# Mutating a 91-residue minibinder against a nucleotidyltransferase domain

## The two proteins and the site

The target is a nucleotidyltransferase domain-containing protein, and the binder is a designed minibinder of 91 residues.

Target sequence: MVPSEDRYHRLWRSIYNVLTHQGLKISRVAKAGSRAKQQYRPDSDMDIIFAVVGDPSKREFYPKLIKVMNDNFRTEHVYPGDSYNVVHIDFIRGGKFVLVLLTEKEFDNQHGQNIEYRRDNL

Starting binder sequence: MKELKKLFKGKPSKEDLEDLDILIANFEKNVKTFDKGYSDKQIEKILRSTVKFMKHMNVNLEELFEYLFEQAKNSKKALKALEKIKKEIMQ

Modelled complex:
């Protein structure tokens, strides 16, 4: 078991569970970034895409997402990406996570080498 | 939270105040760790994205930056980054 890949899976599942507990309905999950391209290193960002039921585009998710991440994880920094549906999470124990929230329509319109998880073990 | 009302251009909703309070608290947390090996570019990235988000909340930018400089006064690296970001945003 490769430690960095196992950690990636545990982290995104933990984030999924926390967000679902807060009432966010996540219908689809995709591996993204360097991990989807099989080009990652131990210090690479851990990128994940969640398809959210409803409309996360109204910015009401972003400040609350920051609080939820800081409250439920041992974070060093939590900050937005270039758009309000992206949040960066630097963990105290190391590792950088990039969380992207898309509508289901946006998720269907994705390009590139993202890898959707077929089995919903959620 | 009531002291943050004066940062808004108009009368903020309860949700606006709560959102800004979260962003400010997060800014204060982020500033506390920058002297622990973060580069100037990393600090600029973190702070720029956060400040740009606050900008979209219908705040008075001069009041916002005065507030942020006071909150960051004990971090030379954060102050340096804020000066650069202020110039970029306020042109």
């Amino acid at each position: 078991m490769v430690p960095s890949e196992d950690r990636y899976h545990r982290l995104w599942r933990s984030i999924y569970n926390v967000l679902t507990h807060q009432g966010l309905k996540i219908s689809r999950v995709a591996k993204a970034g360097s991990r989807a391209k099989q080009q990652y290193r131990p210090d690479s960002d851990m990128d994940i895409i969640f398809a959210v039921v409803g409309d996360p585009s109204k910015r009401e998710f972003y400040p609350k997402l920051i609080k939820v991440m800081n409250d439920n994880f041992r974070t060093e920094h939590v900050y937005p990406g270039d758009s309000y549906n992206v949040v960066h999470i630097d963990f105290i124990r190391g590792g950088k996570f990039v969380l992207v929230l898309l509508t289901e329509k946006e998720f269907d319109n994705q390009h590139g080498q993202n890898i959707e998880y077929r089995r919903d073990n959620l | 939270m009531k002291e943050l009302k004066k940062l808004f251009k108009g009368k903020p909703s309860k949700e606006d105040l709560e959102d800004l309070d979260i962003l400010i608290a997060n800014f204060e947390k982020n500033v506390k760790t920058f002297d622990k090996g973060y580069s100037d570019k990393q600090i600029e990235k973190i702070l720029r994205s956060t400040v740009k988000f606050m900008k979209h909340m219908n705040v008075n930018l001069e009041e916002l930056f005065e507030y942020l400089f006071e909150q960051a006064k004990n971090s030379k690296k954060a102050l340096k980054a804020l000066e650069k970001i202020k110039k970029e945003i306020m042109q």

The site on the target combines a helix with a neighboring strand region. The helix offers R59, E60, Y62, P63, K64, I66, K67 and N70, a mixture of charged and greasy surface. Beyond it lie T75, then E76, H77, V78, Y79 and P80 along a strand, the loop residues G81, D82 and Y84, and H88 on another strand.

The binder met this surface with two helices and the loop between them. From its helix 2, D19, I22, L23 and N26 faced the target helix, while K29, N30, T33 and F34 reached N70 and the stretch from T75 to H77. Y38, in the loop, touched E76 and H77. From helix 3, K45, I46 and S49 covered H77, Y79 and P80, F53 sat among Y62, P80 and Y84, and H56 lay against R59.

Every structure and every binding effect described here was computed, not measured. Each round was compared with the reference, meaning the best design up to that point.

## F53D

The first mutation replaced F53 on helix 3, whose ring lay against the target's Y62, P80 and Y84, with aspartate. It was predicted to impair binding severely, and the starting design stayed the reference. The model did not place D53 reliably, so its contacts cannot be read. A likely reason is that a small, charged side chain is a poor substitute for a large apolar one beside tyrosine and proline.

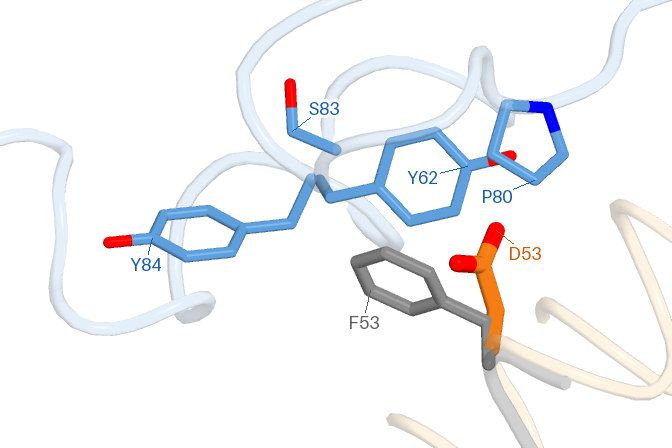
F53D laid onto the earlier design's pose, with the old side chain in gray, the new one in orange and target residues Y62, P80, S83 and Y84 in blue. Throughout, dashed lines are the polar contacts of just the one model drawn; the text counts only contacts that most of the models share.

## I22Y

I22, on helix 2, nestled against the target's P63, I66 and K67. This round made it tyrosine. Predicted affinity fell, and the reference was unchanged. Y22 still touched P63 and K67 and added K64, but it lost I66. Nearby, L23 gained contact with P63, and N30 swapped a backbone hydrogen bond to H77 for one from its side chain. The bulkier, more polar tyrosine probably suited this greasy spot less well than isoleucine.

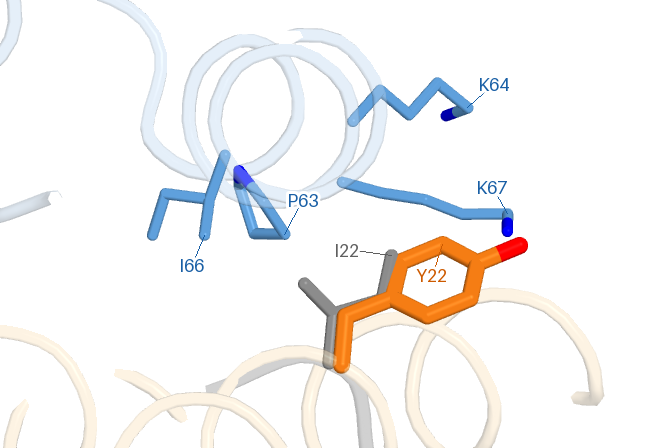
I22Y beside target residues P63, K64, I66 and K67.

## K29T

K29 hydrogen-bonded to the target's N70 and to T75, including the T75 backbone, and also rested against N70. Threonine took its place. The mutation was predicted to be deleterious, so K29 stayed. T29 held no lasting contact with the target. N26 lost its hydrogen bond to N70 and H56 its contact with R59, while N30 again traded its backbone hydrogen bond to H77 for a side-chain one. Threonine is probably too short to replace the long, charged lysine.

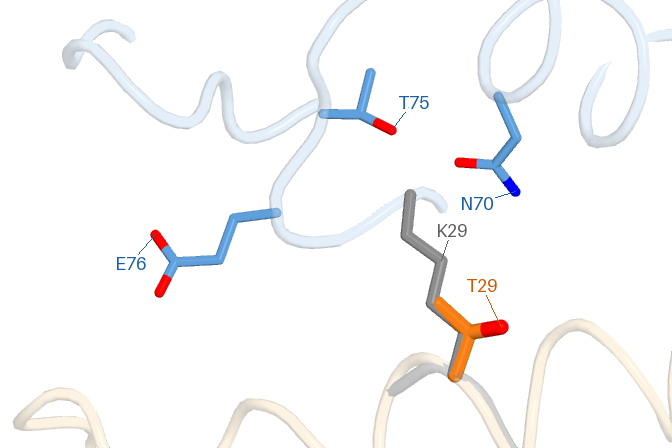
K29T beside target residues N70, T75 and E76.

## N30F

N30 sat against the target's H77 and hydrogen-bonded to it through its own backbone. Here it became phenylalanine. The result was a predicted loss in affinity, and the reference held. F30 had no dependable position in the model, so there are no new contacts to interpret. Phenylalanine is much larger than asparagine, and that added bulk is a plausible cause.

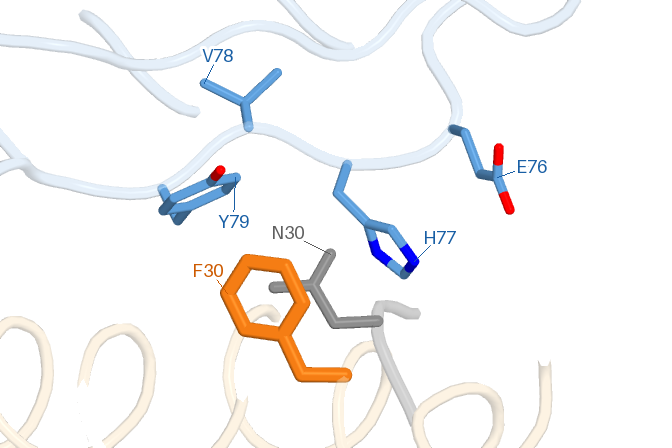
N30F beside target residues E76, H77, V78 and Y79.

## F34W

F34, near the end of helix 2, lay against the target's H77. The mutation exchanged one aromatic residue for a larger one, tryptophan. It was predicted to be neutral, and the reference kept F34. W34 stayed against H77 and added a hydrogen bond to it, but N30 lost its backbone hydrogen bond to the same histidine and H56 let go of R59. These gains and losses may roughly have cancelled.

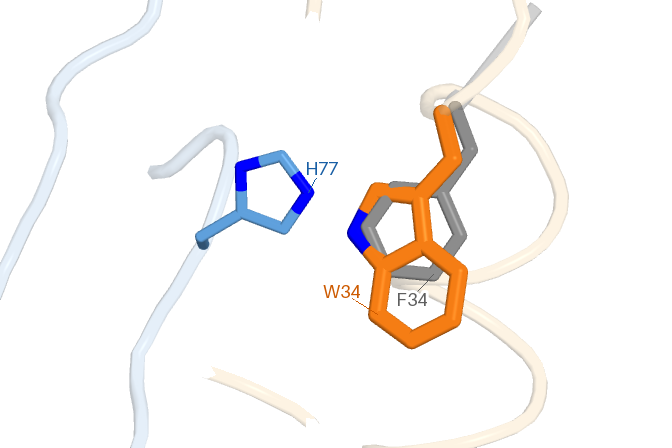
F34W beside target residue H77.

## I22F

This round returned to I22 and its contacts with the target's P63, I66 and K67, this time substituting phenylalanine. The mutation was predicted to impair binding severely, and isoleucine remained in the reference. No trustworthy placement of F22 emerged. Like tyrosine, phenylalanine puts a bulky ring where a compact aliphatic side chain had been, which may be the shared difficulty.

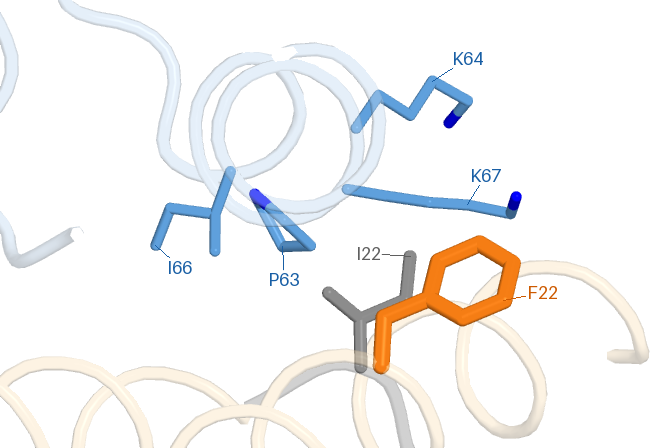
I22F beside target residues P63, K64, I66 and K67.

## L23P

L23 packed against the target's Y62 from within helix 2. It was changed to proline. Predicted affinity dropped sharply, and the reference did not change. The model gave no firm position for P23. Proline commonly disrupts a helix when placed inside one, so the damage may have reached well beyond the lost leucine side chain.

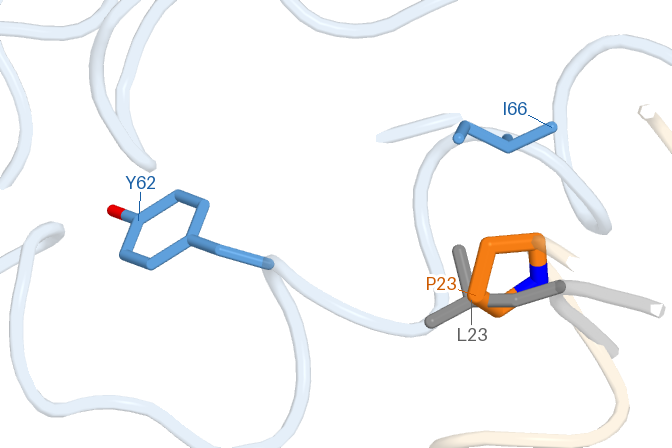
L23P beside target residues Y62 and I66.

## K29A

K29 was tested again, with the same hydrogen bonds to the target's N70 and T75 at stake. Alanine was the replacement. Binding was predicted to weaken, and the lysine was kept. A29 could not be placed with confidence. Its short, uncharged side chain cannot form the hydrogen bonds that lysine made, which probably accounts for at least part of the loss.

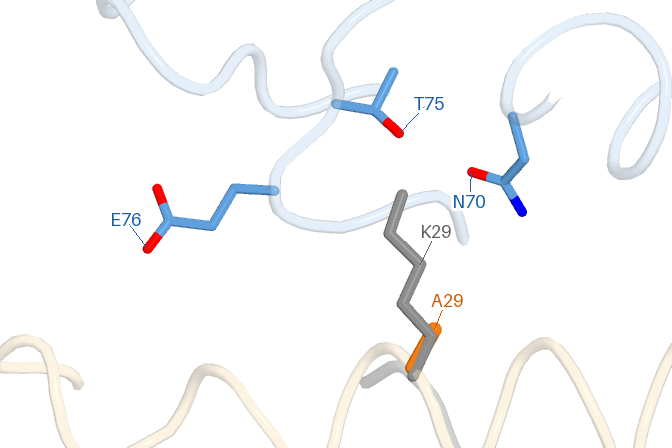
K29A beside target residues N70, T75 and E76.

## D19N

D19, early in helix 2, touched the target's P63 and formed a salt bridge with K64. The mutation to asparagine kept the approximate size but removed the charge. It was predicted to improve binding, and D19N became part of the reference. N19 retained P63 and gave up the salt bridge, while L23 gained contact with P63. The target's acidic E60 is also nearby, so relief of charge repulsion may have outweighed the lost pairing with K64.

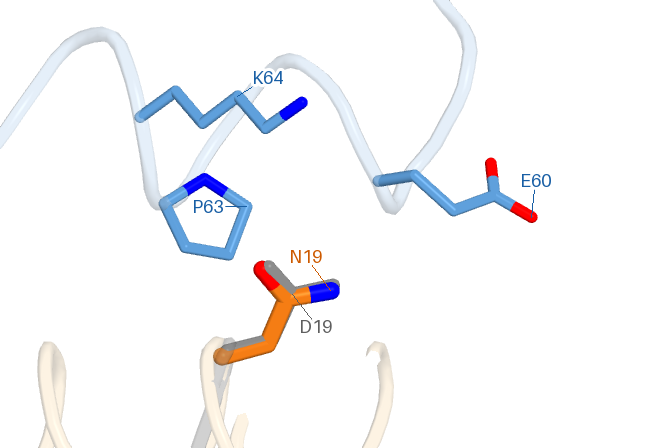
D19N beside target residues E60, P63 and K64.

## E15L/K29T/Y38R/K45L

Four mutations were made together. E15 touched the target's E60, a residue of like charge. K29 hydrogen-bonded to N70 and T75, Y38 hydrogen-bonded to and packed on E76 and H77, and K45 lay along Y79. The combination was predicted to be strongly deleterious, and none of it was carried forward.

L15 still touched E60, and L45 still covered Y79. R38 formed salt bridges with E76 and D90 while keeping H77, and H56 gained Y84. T29, however, again made no stable contact. Losing the lysine's hydrogen bonds may have contributed, as K29T had been unfavorable alone, but the round cannot divide the blame.

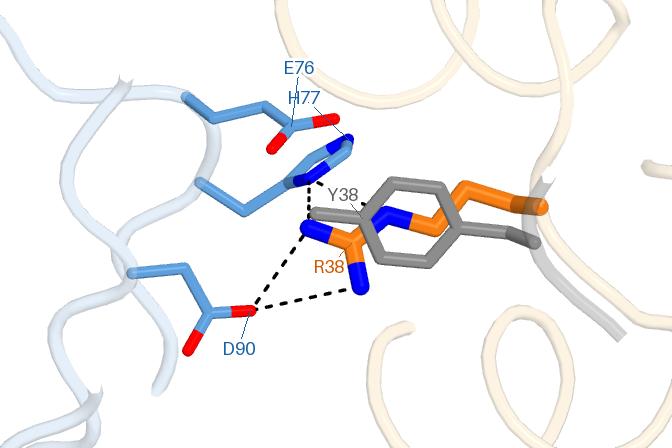
Y38R, from the four-mutation round, beside target residues E76, H77 and D90.

## S49G

S49, on helix 3, packed on the target's P80 and hydrogen-bonded to its backbone. Glycine removed the side chain. The change was predicted to be beneficial, and S49G joined D19N in the reference. G49 only grazed P80, and the hydrogen bond was gone. The contacts therefore do not explain the gain; a closer fit around the smaller residue is possible, but not shown.

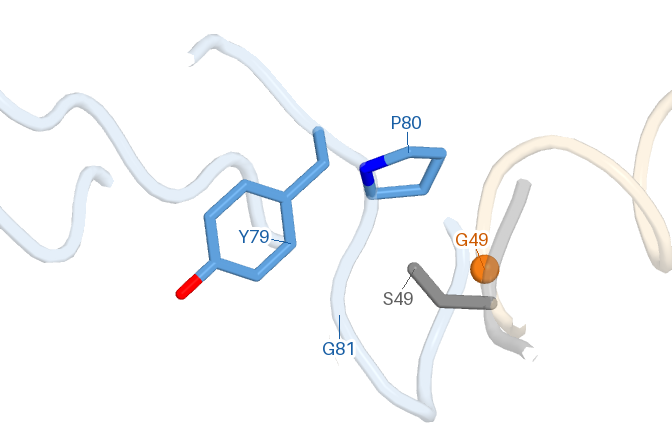
S49G beside target residues Y79, P80 and G81.

## N26H

N26, in the middle of the helix 2 contact surface, packed on the target's I66 and hydrogen-bonded to N70 and to the backbone of V78. It was replaced by histidine. A large predicted loss followed, and asparagine stayed in the reference. H26 had no reliable position in the model. The larger ring may simply not fit where asparagine did.

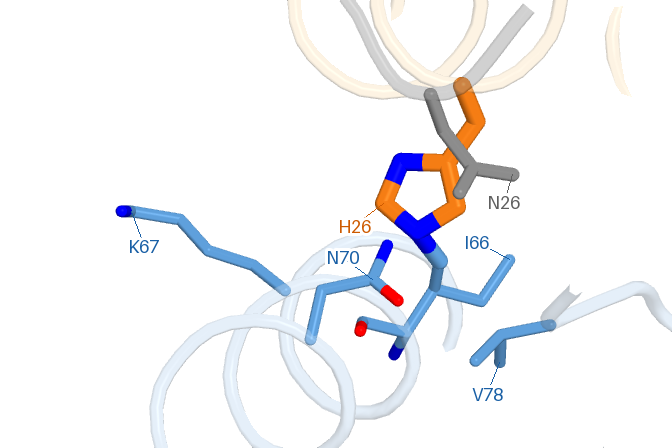
N26H beside target residues I66, K67, N70 and V78.

## F53M

In the reference of this round, F53 lay against the target's R59, Y62, P63 and Y84. Methionine took its place. Predicted affinity rose, and F53M was carried forward with D19N and S49G. M53 kept Y62 and P63 and picked up P80, but lost R59 and Y84; H56 also lost a backbone hydrogen bond to R59. Methionine is apolar yet flexible, which may have helped it settle against this uneven surface.

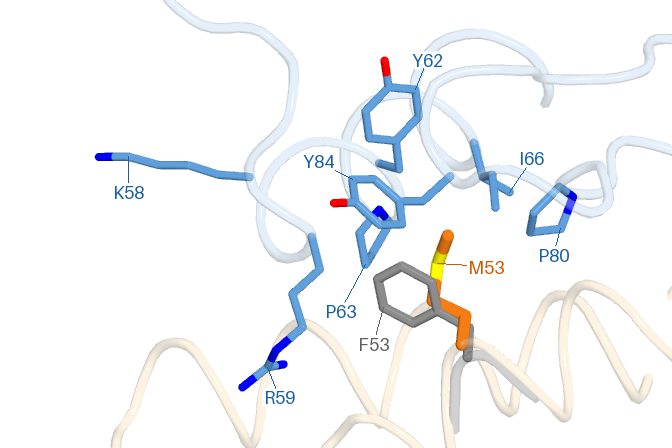
F53M beside target residues K58, R59, Y62, P63, I66, P80 and Y84.

## K45F

K45, near the start of helix 3, packed on the target's Y79. Phenylalanine replaced it. The mutation was predicted to impair binding, leaving the reference as it was. Yet F45 kept Y79 and added H88, while H56 gained packing and a hydrogen bond with Y84. The contacts do not account for the drop, though the loss of lysine's positive charge may matter.

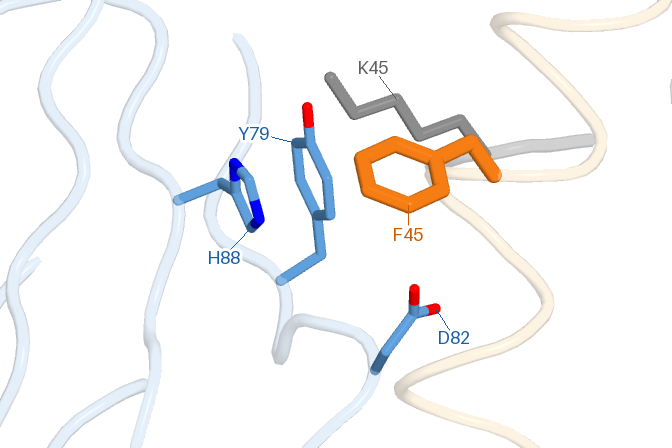
K45F beside target residues Y79, D82 and H88.

## D16E/D21A/N30A/E63K

This round combined four mutations. Of the residues replaced, only N30 had lasting target contact, packing on and hydrogen-bonding to H77. D16 and D21 on helix 2 and E63 on helix 4 made none. Together the changes were predicted to improve binding, and all four entered the reference.

E16, A21 and K63 remained without stable target contact. A30 merely brushed H77, and both T33 and Y38 lost their packing on E76. The visible contacts thus fail to explain the gain. The set made the binder less negatively charged overall, which might have helped, but no single mutation can be credited.

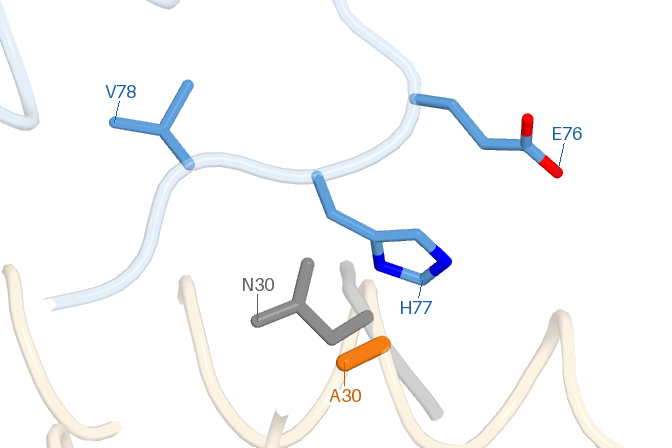
N30A, from the four-mutation round, beside target residues E76, H77 and V78.

## N19Y

N19 now packed on the target's P63 and hydrogen-bonded to the backbone of E60. Tyrosine was tried in its place. The predicted effect was a severe loss, so asparagine stayed. Y19 touched E60, P63 and K64 but lost the hydrogen bond to the E60 backbone. The wider contact evidently did not help in the model, and the much larger side chain may have strained the fit.

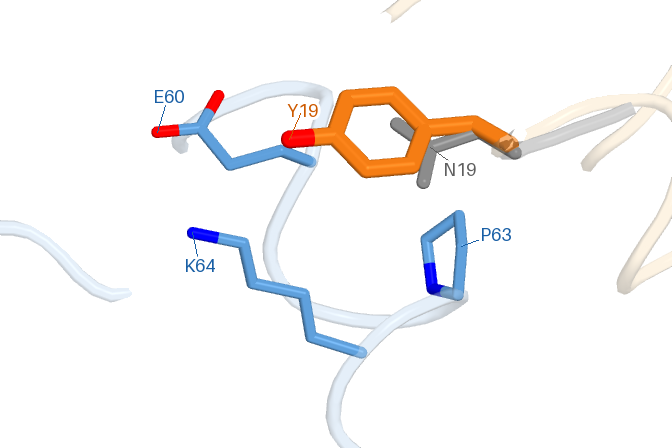
N19Y beside target residues E60, P63 and K64.

## N26G

N26 still packed on the target's I66 and hydrogen-bonded to N70 and the V78 backbone. Glycine removed its side chain entirely. Binding was predicted to be essentially unchanged, and the reference kept asparagine. G26 made no lasting contact, but I22 gained I66, and K29 packed on H77 and hydrogen-bonded to the E76 backbone. K29 lost its side-chain partners N70 and T75, and Y38 its hydrogen bond to H77. The rearranged neighbors may have compensated for the missing asparagine.

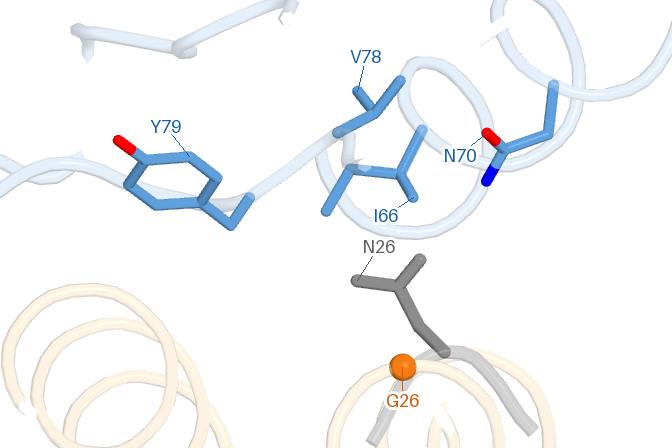
N26G beside target residues I66, N70, V78 and Y79.

## N74K

N74 sat in a binder loop, without stable contact with the target. It was mutated to lysine. Predicted affinity barely moved, and the reference was retained. K74 did not reach the target either, which fits the flat result.

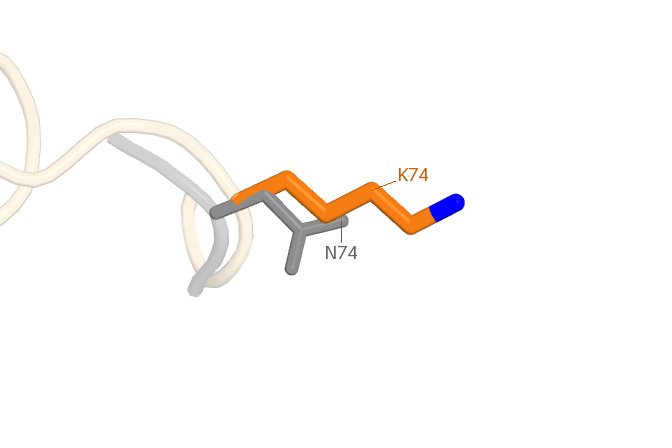
N74K, with no target residue close enough to be drawn.

## T33Y/K45T/I46M/H56E

The four positions in this round all touched the target. T33 packed on and hydrogen-bonded to H77, K45 covered Y79, I46 touched H77 and Y79, and H56 lay on R59. The combination was predicted to be strongly deleterious, and the reference stood.

Y33 packed on E76 and H77 and hydrogen-bonded to E76, including its backbone. M46 kept both of its partners, and E56 gained a salt bridge with R59 and contacts with Y84. Against that, T45 left Y79 and only skimmed D82, while N26 and K29 lost hydrogen bonds to N70. The loss of lysine at position 45 may have contributed, but the effects cannot be separated.

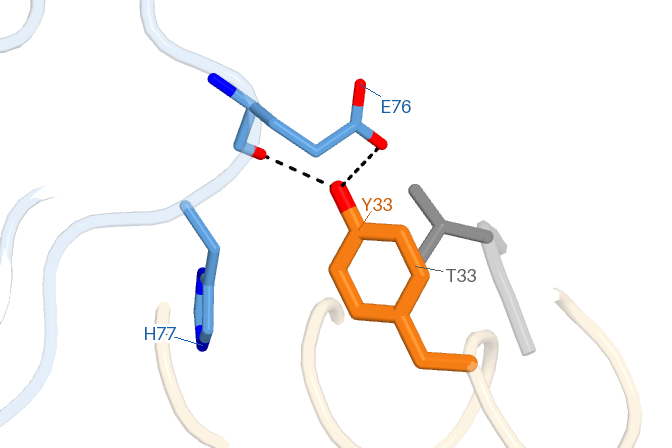
T33Y, from the four-mutation round, beside target residues E76 and H77.

## The final design

The best design was therefore the reference carrying D19N, S49G, F53M and D16E/D21A/N30A/E63K. Its predicted affinity was far higher than that of the starting design, and its interface was modelled with confidence.

Final binder sequence: MKELKKLFKGKPSKEELENLAILIANFEKAVKTFDKGYSDKQIEKILRGTVKMMKHMNVNLEKLFEYLFEQAKNSKKALKALEKIKKEIMQ

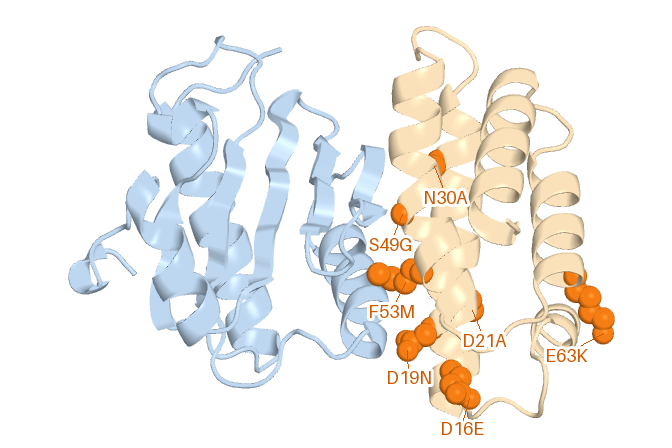
The whole final complex, with the target in pale blue, the binder in pale orange and the side chains that differ from the start shown as orange spheres.

## What this target wants from a binder

Against the target helix, the predictions favor compact, apolar contact around P63. Binder position 22 should stay isoleucine, since both aromatic replacements were predicted to be worse. L23 belongs to the same patch; proline there was very unfavorable, though no other side chain was tested. Position 53 needs an apolar residue, with methionine favored over phenylalanine and aspartate to be avoided.

Near E60 and K64, position 19 favors small, neutral asparagine over either aspartate or bulky tyrosine. At position 26, asparagine makes good modelled contacts but does not seem essential: glycine was neutral, whereas histidine was strongly unfavorable.

Toward N70 and T75, K29 deserves protection. Threonine and alanine were each predicted to weaken binding when tested alone. Lysine also looks preferable at position 45 beside Y79. Phenylalanine was unfavorable there, and leucine and threonine appeared only in harmful combinations, so the evidence against those two is weaker.

Around H77, position 34 accepts phenylalanine or tryptophan. Position 30 should avoid phenylalanine; alanine is compatible with the best design, but its own effect is unknown. Glycine is favored at position 49 beside P80, for reasons the contacts leave open.

T33, Y38, I46 and H56 also contribute to the modelled interface, but they were changed only in combinations, so their individual preferences remain unresolved. The same doubt applies to the gains from D16E, D21A and E63K, which lie away from the contacts. Across the site, the predictions favor side chains that fit over those that merely touch more of the target.